Side-chain swaps in a minibinder against the PRD domain of the anthrax toxin regulator

A binder at this site had to cover aromatic and aliphatic side chains spread over several helices while accommodating the charged and polar groups among them. The target was the PRD domain of the anthrax toxin expression trans-acting positive regulator from Bacillus anthracis. All structures and effects on binding were computed with a model rather than measured.

Target sequence: SYKKTIMPLAKEITKGIEHKLQLGINYDESFLTYVVLIIKKALDKNFIQYYNYNIKFIRHIKQRHPNTFNTIQECISNLNYTVYSHFDCYEISLLTMHFETQRMLFKNN

Starting sequence of the 85-residue minibinder: DERLLEIIVDVFSKLMIEPEFNNAAGALRLFYGFEAVFAELMQNPSLVEGKTDEETAALIREKILTSITDEEFQDILDEIFDDDN

Predicted complex (target, then binder):
Amino acid sequence: SYKKTIMPLAKEITKGIEHKLQLGINYDESFLTYVVLIIKKALDKNFIQYYNYNIKFIRHIKQRHPNTFNTIQECISNLNYTVYSHFDCYEISLLTMHFETQRMLFKNN
Amino acid sequence: DERLLEIIVDVFSKLMIEPEFNNAAGALRLFYGFEAVFAELMQNPSLVEGKTDEETAALIREKILTSITDEEFQDILDEIFDDDN
Repeated sequence: SYKKTIMPLAKEITKGIEHKLQLGINYDESFLTYVVLIIKKALDKNFIQYYNYNIKFIRHIKQRHPNTFNTIQECISNLNYTVYSHFDCYEISLLTMHFETQRMLFKNN
Repeated sequence: DERLLEIIVDVFSKLMIEPEFNNAAGALRLFYGFEAVFAELMQNPSLVEGKTDEETAALIREKILTSITDEEFQDILDEIFDDDN
């Protein structure tokens, strides 16, 4: 169930974000696995729960990569409501971190 | 504590790009390792008290890489990538 639902969604989300960010990166199995895991985390939670350290992580990511964070948040908000309602700032921060790490890998070689 | 958070994120980001971990299995191990270590150290910053940034980074790296057993890793891998069910 997860594989038939989550992997297509991960590819859709990755494609949408890449299109807006224009990173020019080929996203491999490793990267798609991170996206799958973030989606799984969002779908598995029953309540939005912010521990103090999660708030600090979100703040750190937003301060360091505000344009990427806002772009990803916009991409997620354009998805079907039943999908995007599971994503909060924590999952968006995780996505932001992973896309920016991937950007650094390809841009700095 | 913002410095600790910065070191954790930096160690994780560097691990992500290492060739050994740049694959599906590596991604799984690092993702769960990061979450476990992040929660532990941000709730218990005294665990790195008195350490240099280099010592703290080395501790974080080891904890990320050992946070789940090979058995737990295999179970998660099977759950995510099993197409038989």

The binder's first helix lay against target F57, H60, M97 and T101, and its second ran past target Y34, L37, K41 and Y53. Each trial was compared with the parent sequence, meaning the best design up to that point.

Trial 1 made the swaps N22→R/M42→L. Binder N22, in a loop, hydrogen-bonded to target S30, and M42, in the second helix, rested on target Y53. The variant scored level with the parent sequence and was not kept. The arginine formed a salt bridge with target D28, and the leucine still met target Y53, suggesting an exchange of comparable interactions.

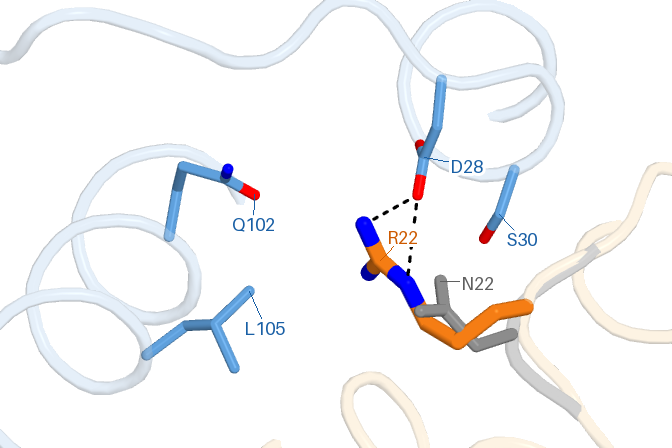
Binder N22→R is shown near target D28, S30 and L105, with the old side chain gray, the new one orange and target residues blue. These views use one predicted model apiece and draw its polar contacts as dashes; the text counts only contacts that most of the models share.

Trial 2 introduced L30→I/F31→I in the second helix. Binder L30 only grazed target Y34, whereas F31 lay against target Y34, L37 and I38. This design was predicted to bind worse. Binder I31 retained those partners and reached target K41, but binder S13 lost its hydrogen bond to target T101. Isoleucine may have filled the hydrophobic patch less well than a broad ring, although the two swaps were not separated.

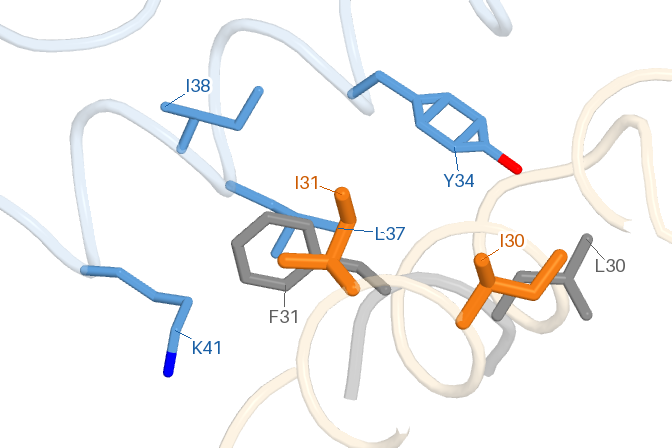
Binder L30→I/F31→I is shown with target Y34, L37, I38 and K41.

In trial 3, L28→V shortened a second-helix residue in marginal contact with target T33 and L37. The swap was expected to enhance affinity and entered the parent sequence. Valine touched the same residues just as lightly, and binder V9 lost contact with target F57, so the contacts did not explain the gain.

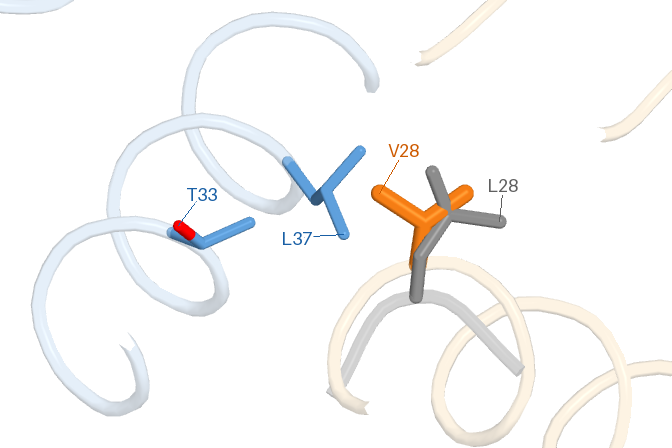
Binder L28→V is shown beside target T33 and L37.

Trial 4 combined N22→R/F38→L. Binder N22 now only brushed target D28 and S30, while F38, in the second helix, leaned on target Y53 and F57. The pair scored slightly above the parent sequence, and both swaps were carried forward. The arginine made a salt bridge with target D28 and touched target L105, and the leucine kept both aromatic partners. Charge pairing may have helped, but the same bridge had brought no net gain in trial 1, and neither swap could be credited alone.

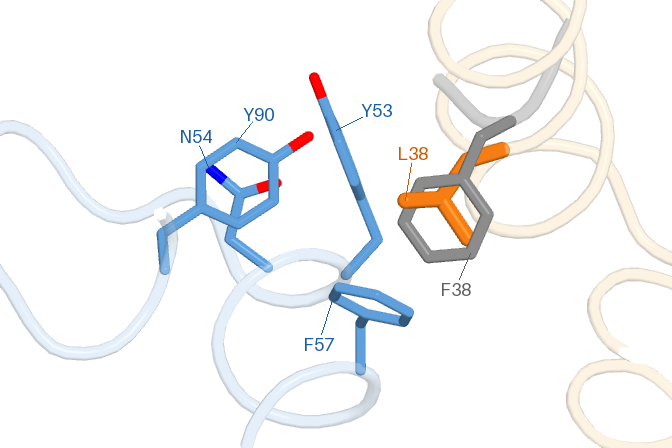
Binder F38→L is shown among target Y53, F57 and Y90.

Trial 5 tested A24→R early in the second helix, where the alanine sat against target E29. Predicted binding was essentially unchanged. The arginine formed a salt bridge with that glutamate, but the cost of desolvating the charges and ordering a long side chain may have offset the attraction.

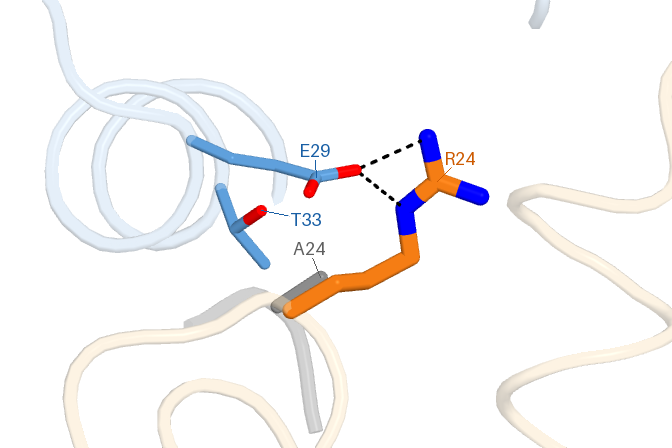
Binder A24→R is shown with target E29 and T33.

In trial 6, A27→Y enlarged a second-helix residue nestled against target S30, T33 and Y34. A slight reduction in affinity was expected. The tyrosine contacted the target's F31 in place of its T33, binder R22 lost its salt bridge, and binder M16 parted from target H98 and T101. The ring was probably too bulky to fit without disturbing its neighbors.

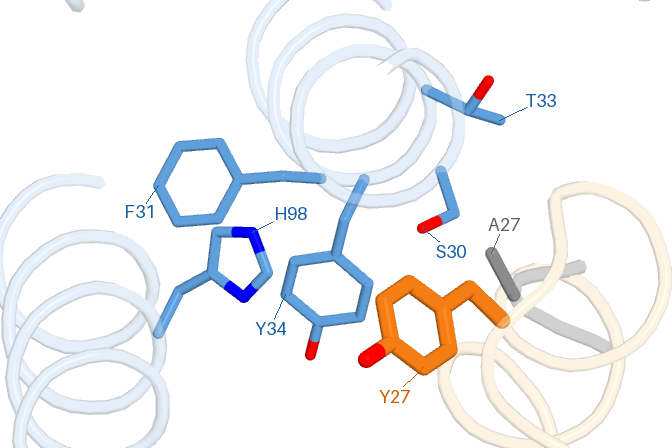
Binder A27→Y is shown with target S30, F31, T33 and Y34.

Trial 7 made the swaps S13→Y/R22→S. Binder S13, in the first helix, hydrogen-bonded to target T101, and R22 paired with target D28 and touched target L105. The result scored slightly below the parent sequence. The tyrosine reached target R64, M97 and M104 and hydrogen-bonded to target H65, while the new serine merely skimmed target S30. These contacts apparently did not repay the loss of the original polar pairs, though either swap could have been responsible.

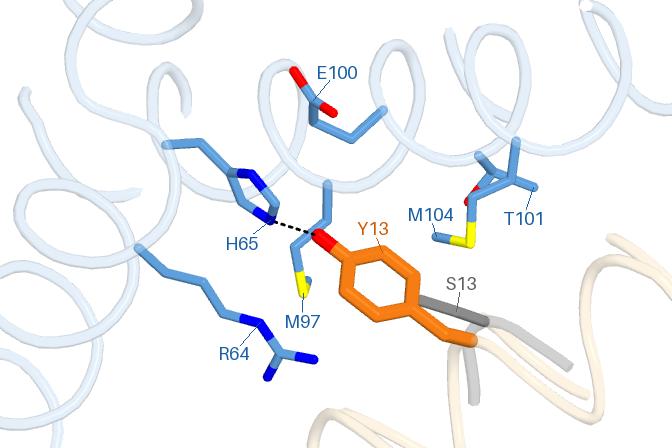
Binder S13→Y is shown among target R64, H65, M97, T101 and M104.

Trial 8 applied A27→V to the alanine facing target S30, T33 and Y34. The variant was predicted to bind about as well as the parent sequence. Valine preserved all three contacts, suggesting room for a small branched side chain where tyrosine had fitted less well.

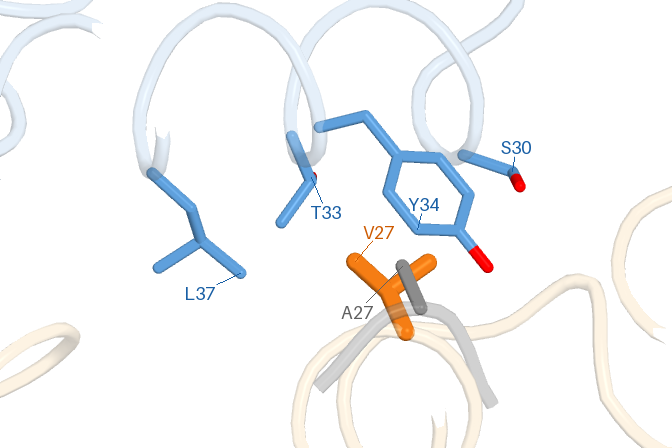
Binder A27→V is shown beside target S30, T33 and Y34.

Trial 9 changed the same alanine in A27→T/D84→E, along with an aspartate in the binder's tail that hydrogen-bonded to target S1. No appreciable change in affinity was expected. The threonine hydrogen-bonded to target S30 and still met target T33 and Y34, while the glutamate made a backbone hydrogen bond with target K4. The added hydroxyl may simply have traded a bond to water for one to protein.

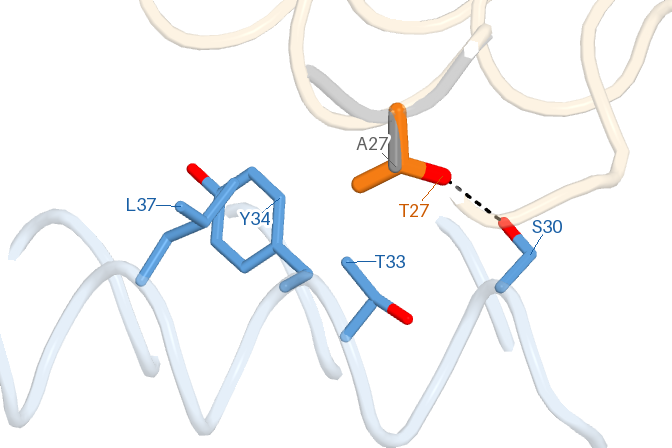
Binder A27→T is shown with target S30, T33, Y34 and L37.

Trial 10 introduced F31→V/M42→F. Binder F31 contacted target Y34, L37, I38 and L94, and M42 lay along target Y53 and K56. The design scored below the parent sequence. The new phenylalanine kept the methionine's partners, but the valine fell short of target L94. Together with trial 2, this pointed to a need for a large hydrophobic group at binder position 31, although that position was never changed alone.

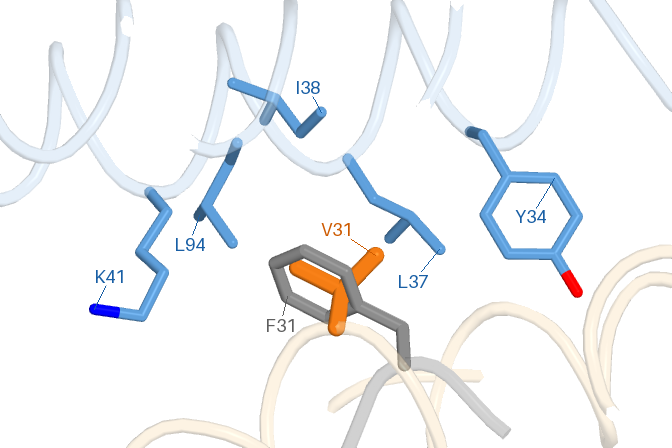
Binder F31→V is shown among target Y34, L37, I38 and L94.

In trial 11, the swaps were F12→T/A24→P. Binder F12, in the first helix, rested on target Y34 and M97, and A24 touched target E29. The variant was predicted to bind better and became the parent sequence. The threonine made no lasting target contact, the proline stayed against target E29, and binder E6 gained contact with target H60. Proline may have stiffened the start of the second helix, or removing the ring may have eased crowding, but the contributions were not resolved.

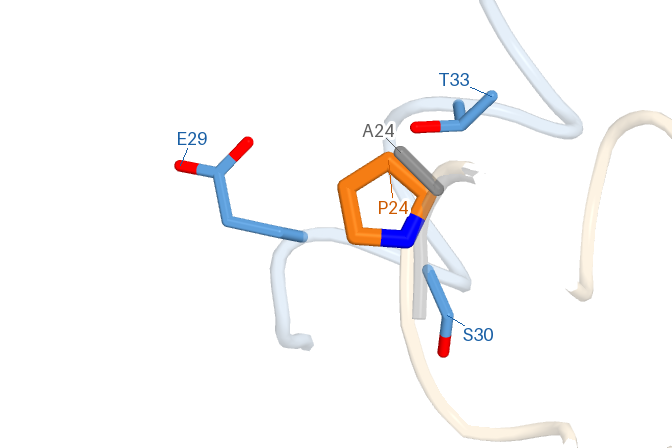
Binder A24→P is shown near target E29, S30 and T33.

Trial 12 placed K14→E/M16→A in the first helix. Binder K14 scarcely reached target M104, whereas M16 lay across target Y34, H98 and T101. The pair scored on a par with the parent sequence. The glutamate had no stable partner, and the alanine only grazed target Y34 and T101, so the methionine seemed to contribute less than its contacts implied.

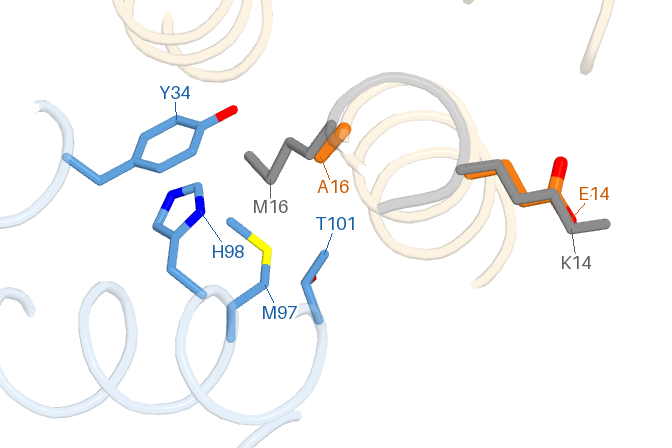
Binder K14→E/M16→A is shown with target Y34, M97, H98 and T101.

Trial 13 combined M42→L/D82→G. Binder M42 touched target Y53 and K56, and D82, in the tail, brushed target S1. Expected affinity stayed about the same. The leucine retained only target Y53, the glycine made no persistent contact, and binder I80 gained a main-chain hydrogen bond with target K3. Neither original side chain appeared essential.

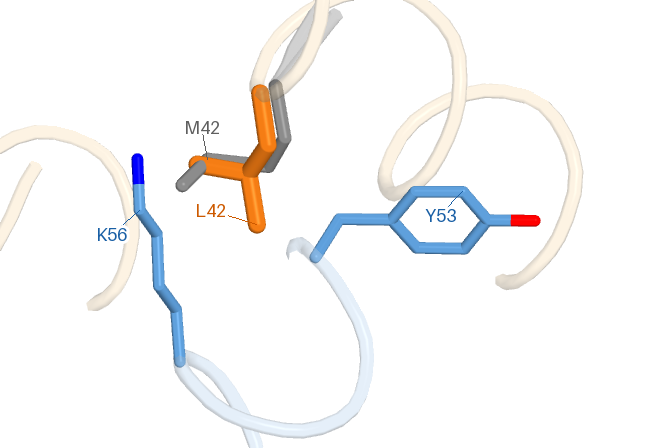
Binder M42→L is shown beside target Y53 and K56.

Trial 14 tested E6→S/K14→E in the first helix, where E6 rested on target H60 and K14 lightly met target M104. The variant was predicted to bind neither better nor worse. The serine made only glancing contact with target H60 and R64, and the new glutamate again found no steady partner, consistent with both positions being peripheral.

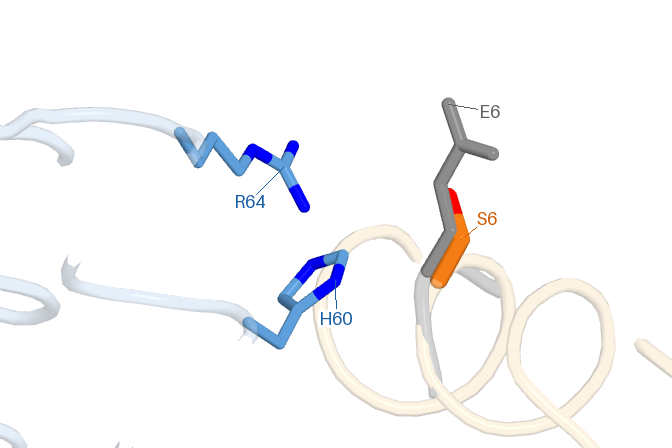
Binder E6→S is shown near target H60 and R64.

Trial 15 added charges through M16→K/P24→E. Binder M16 contacted target Y34, H98 and T101, and P24 touched target E29. The design roughly matched the parent sequence in score. The lysine kept the methionine's partners, presumably through its aliphatic stem, and hydrogen-bonded to target H98. The glutamate formed a salt bridge with target K3 but lay close to the like charge of target E29, so attraction and repulsion may have cancelled.

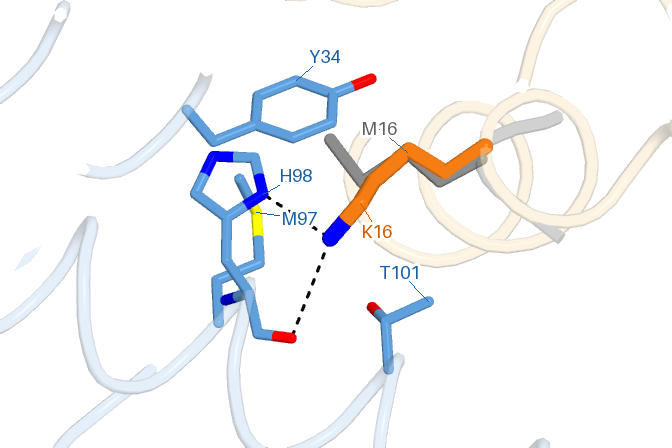
Binder M16→K is shown among target Y34, H98 and T101.

In trial 16, L5→D replaced a first-helix leucine that lay against target K56, F57 and H60. Little effect on binding was predicted. The aspartate kept target K56 and H60 but lost the phenylalanine, while binder V9 gained target H60 and I61. That added packing, and the basic surroundings of the new carboxylate, may have compensated.

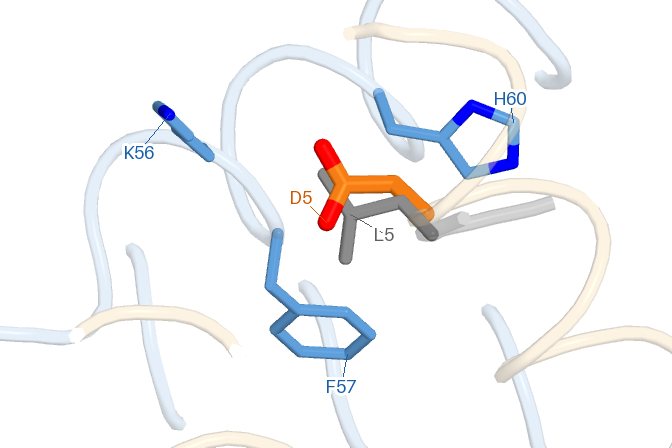
Binder L5→D is shown with target K56, F57 and H60.

Trial 17 paired A27→V/L30→I. Binder A27 faced target S30, T33 and Y34, and L30 was in faint contact with that tyrosine. The variant scored about the same as the parent sequence, and both new residues kept the old contacts. This tolerance of L30→I strengthened the inference that F31→I had caused the decline in trial 2.

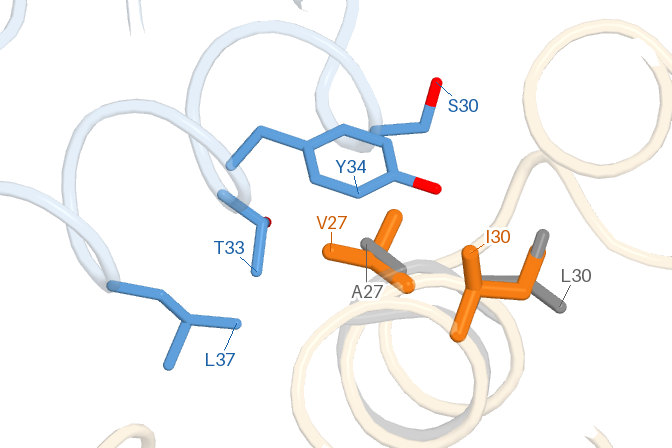
Binder A27→V/L30→I is shown beside target S30, T33, Y34 and L37.

The best design overall came from trial 11. It carried F12→T/N22→R/A24→P/L28→V/F38→L and was predicted to bind far better than the starting sequence, with a confidently modelled interface.

Final sequence: DERLLEIIVDVTSKLMIEPEFRNPAGAVRLFYGFEAVLAELMQNPSLVEGKTDEETAALIREKILTSITDEEFQDILDEIFDDDN

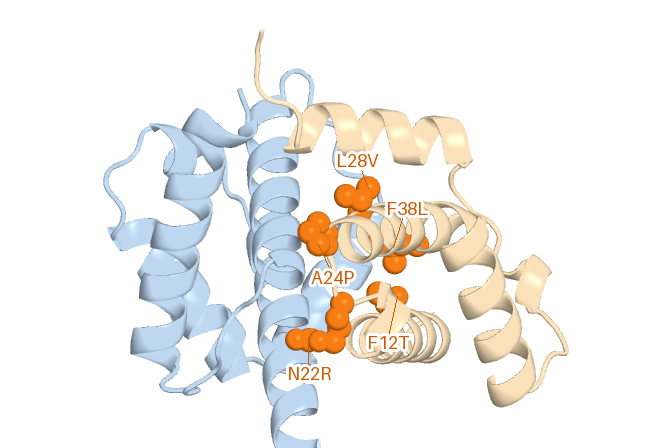
The final complex is shown with the target pale blue, the binder pale orange and side chains that differ from the start as orange spheres.

The predictions favored a hydrophobic center with binder F31 against target Y34, L37, I38 and L94. Beside it, binder V9 and F34 covered target F57 and M97, and binder E35 paired with target K41, although these three positions were never varied. Within the binder, the best combination had valine at 28, the only retained swap tested alone, together with threonine at 12, proline at 24, leucine at 38 against target Y53 and F57, and arginine at 22 near target D28. It also kept a small residue at 27 and a serine at 13 to hydrogen-bond with target T101. Binder positions 5, 6, 14 and 16 tolerated quite different side chains, and extra salt bridges or hydrogen bonds did not reliably raise predicted affinity. The predictions disfavored replacing the ring at binder position 31 with a smaller branched group and, more mildly, placing tyrosine at 27 or combining tyrosine at 13 with loss of the arginine at 22.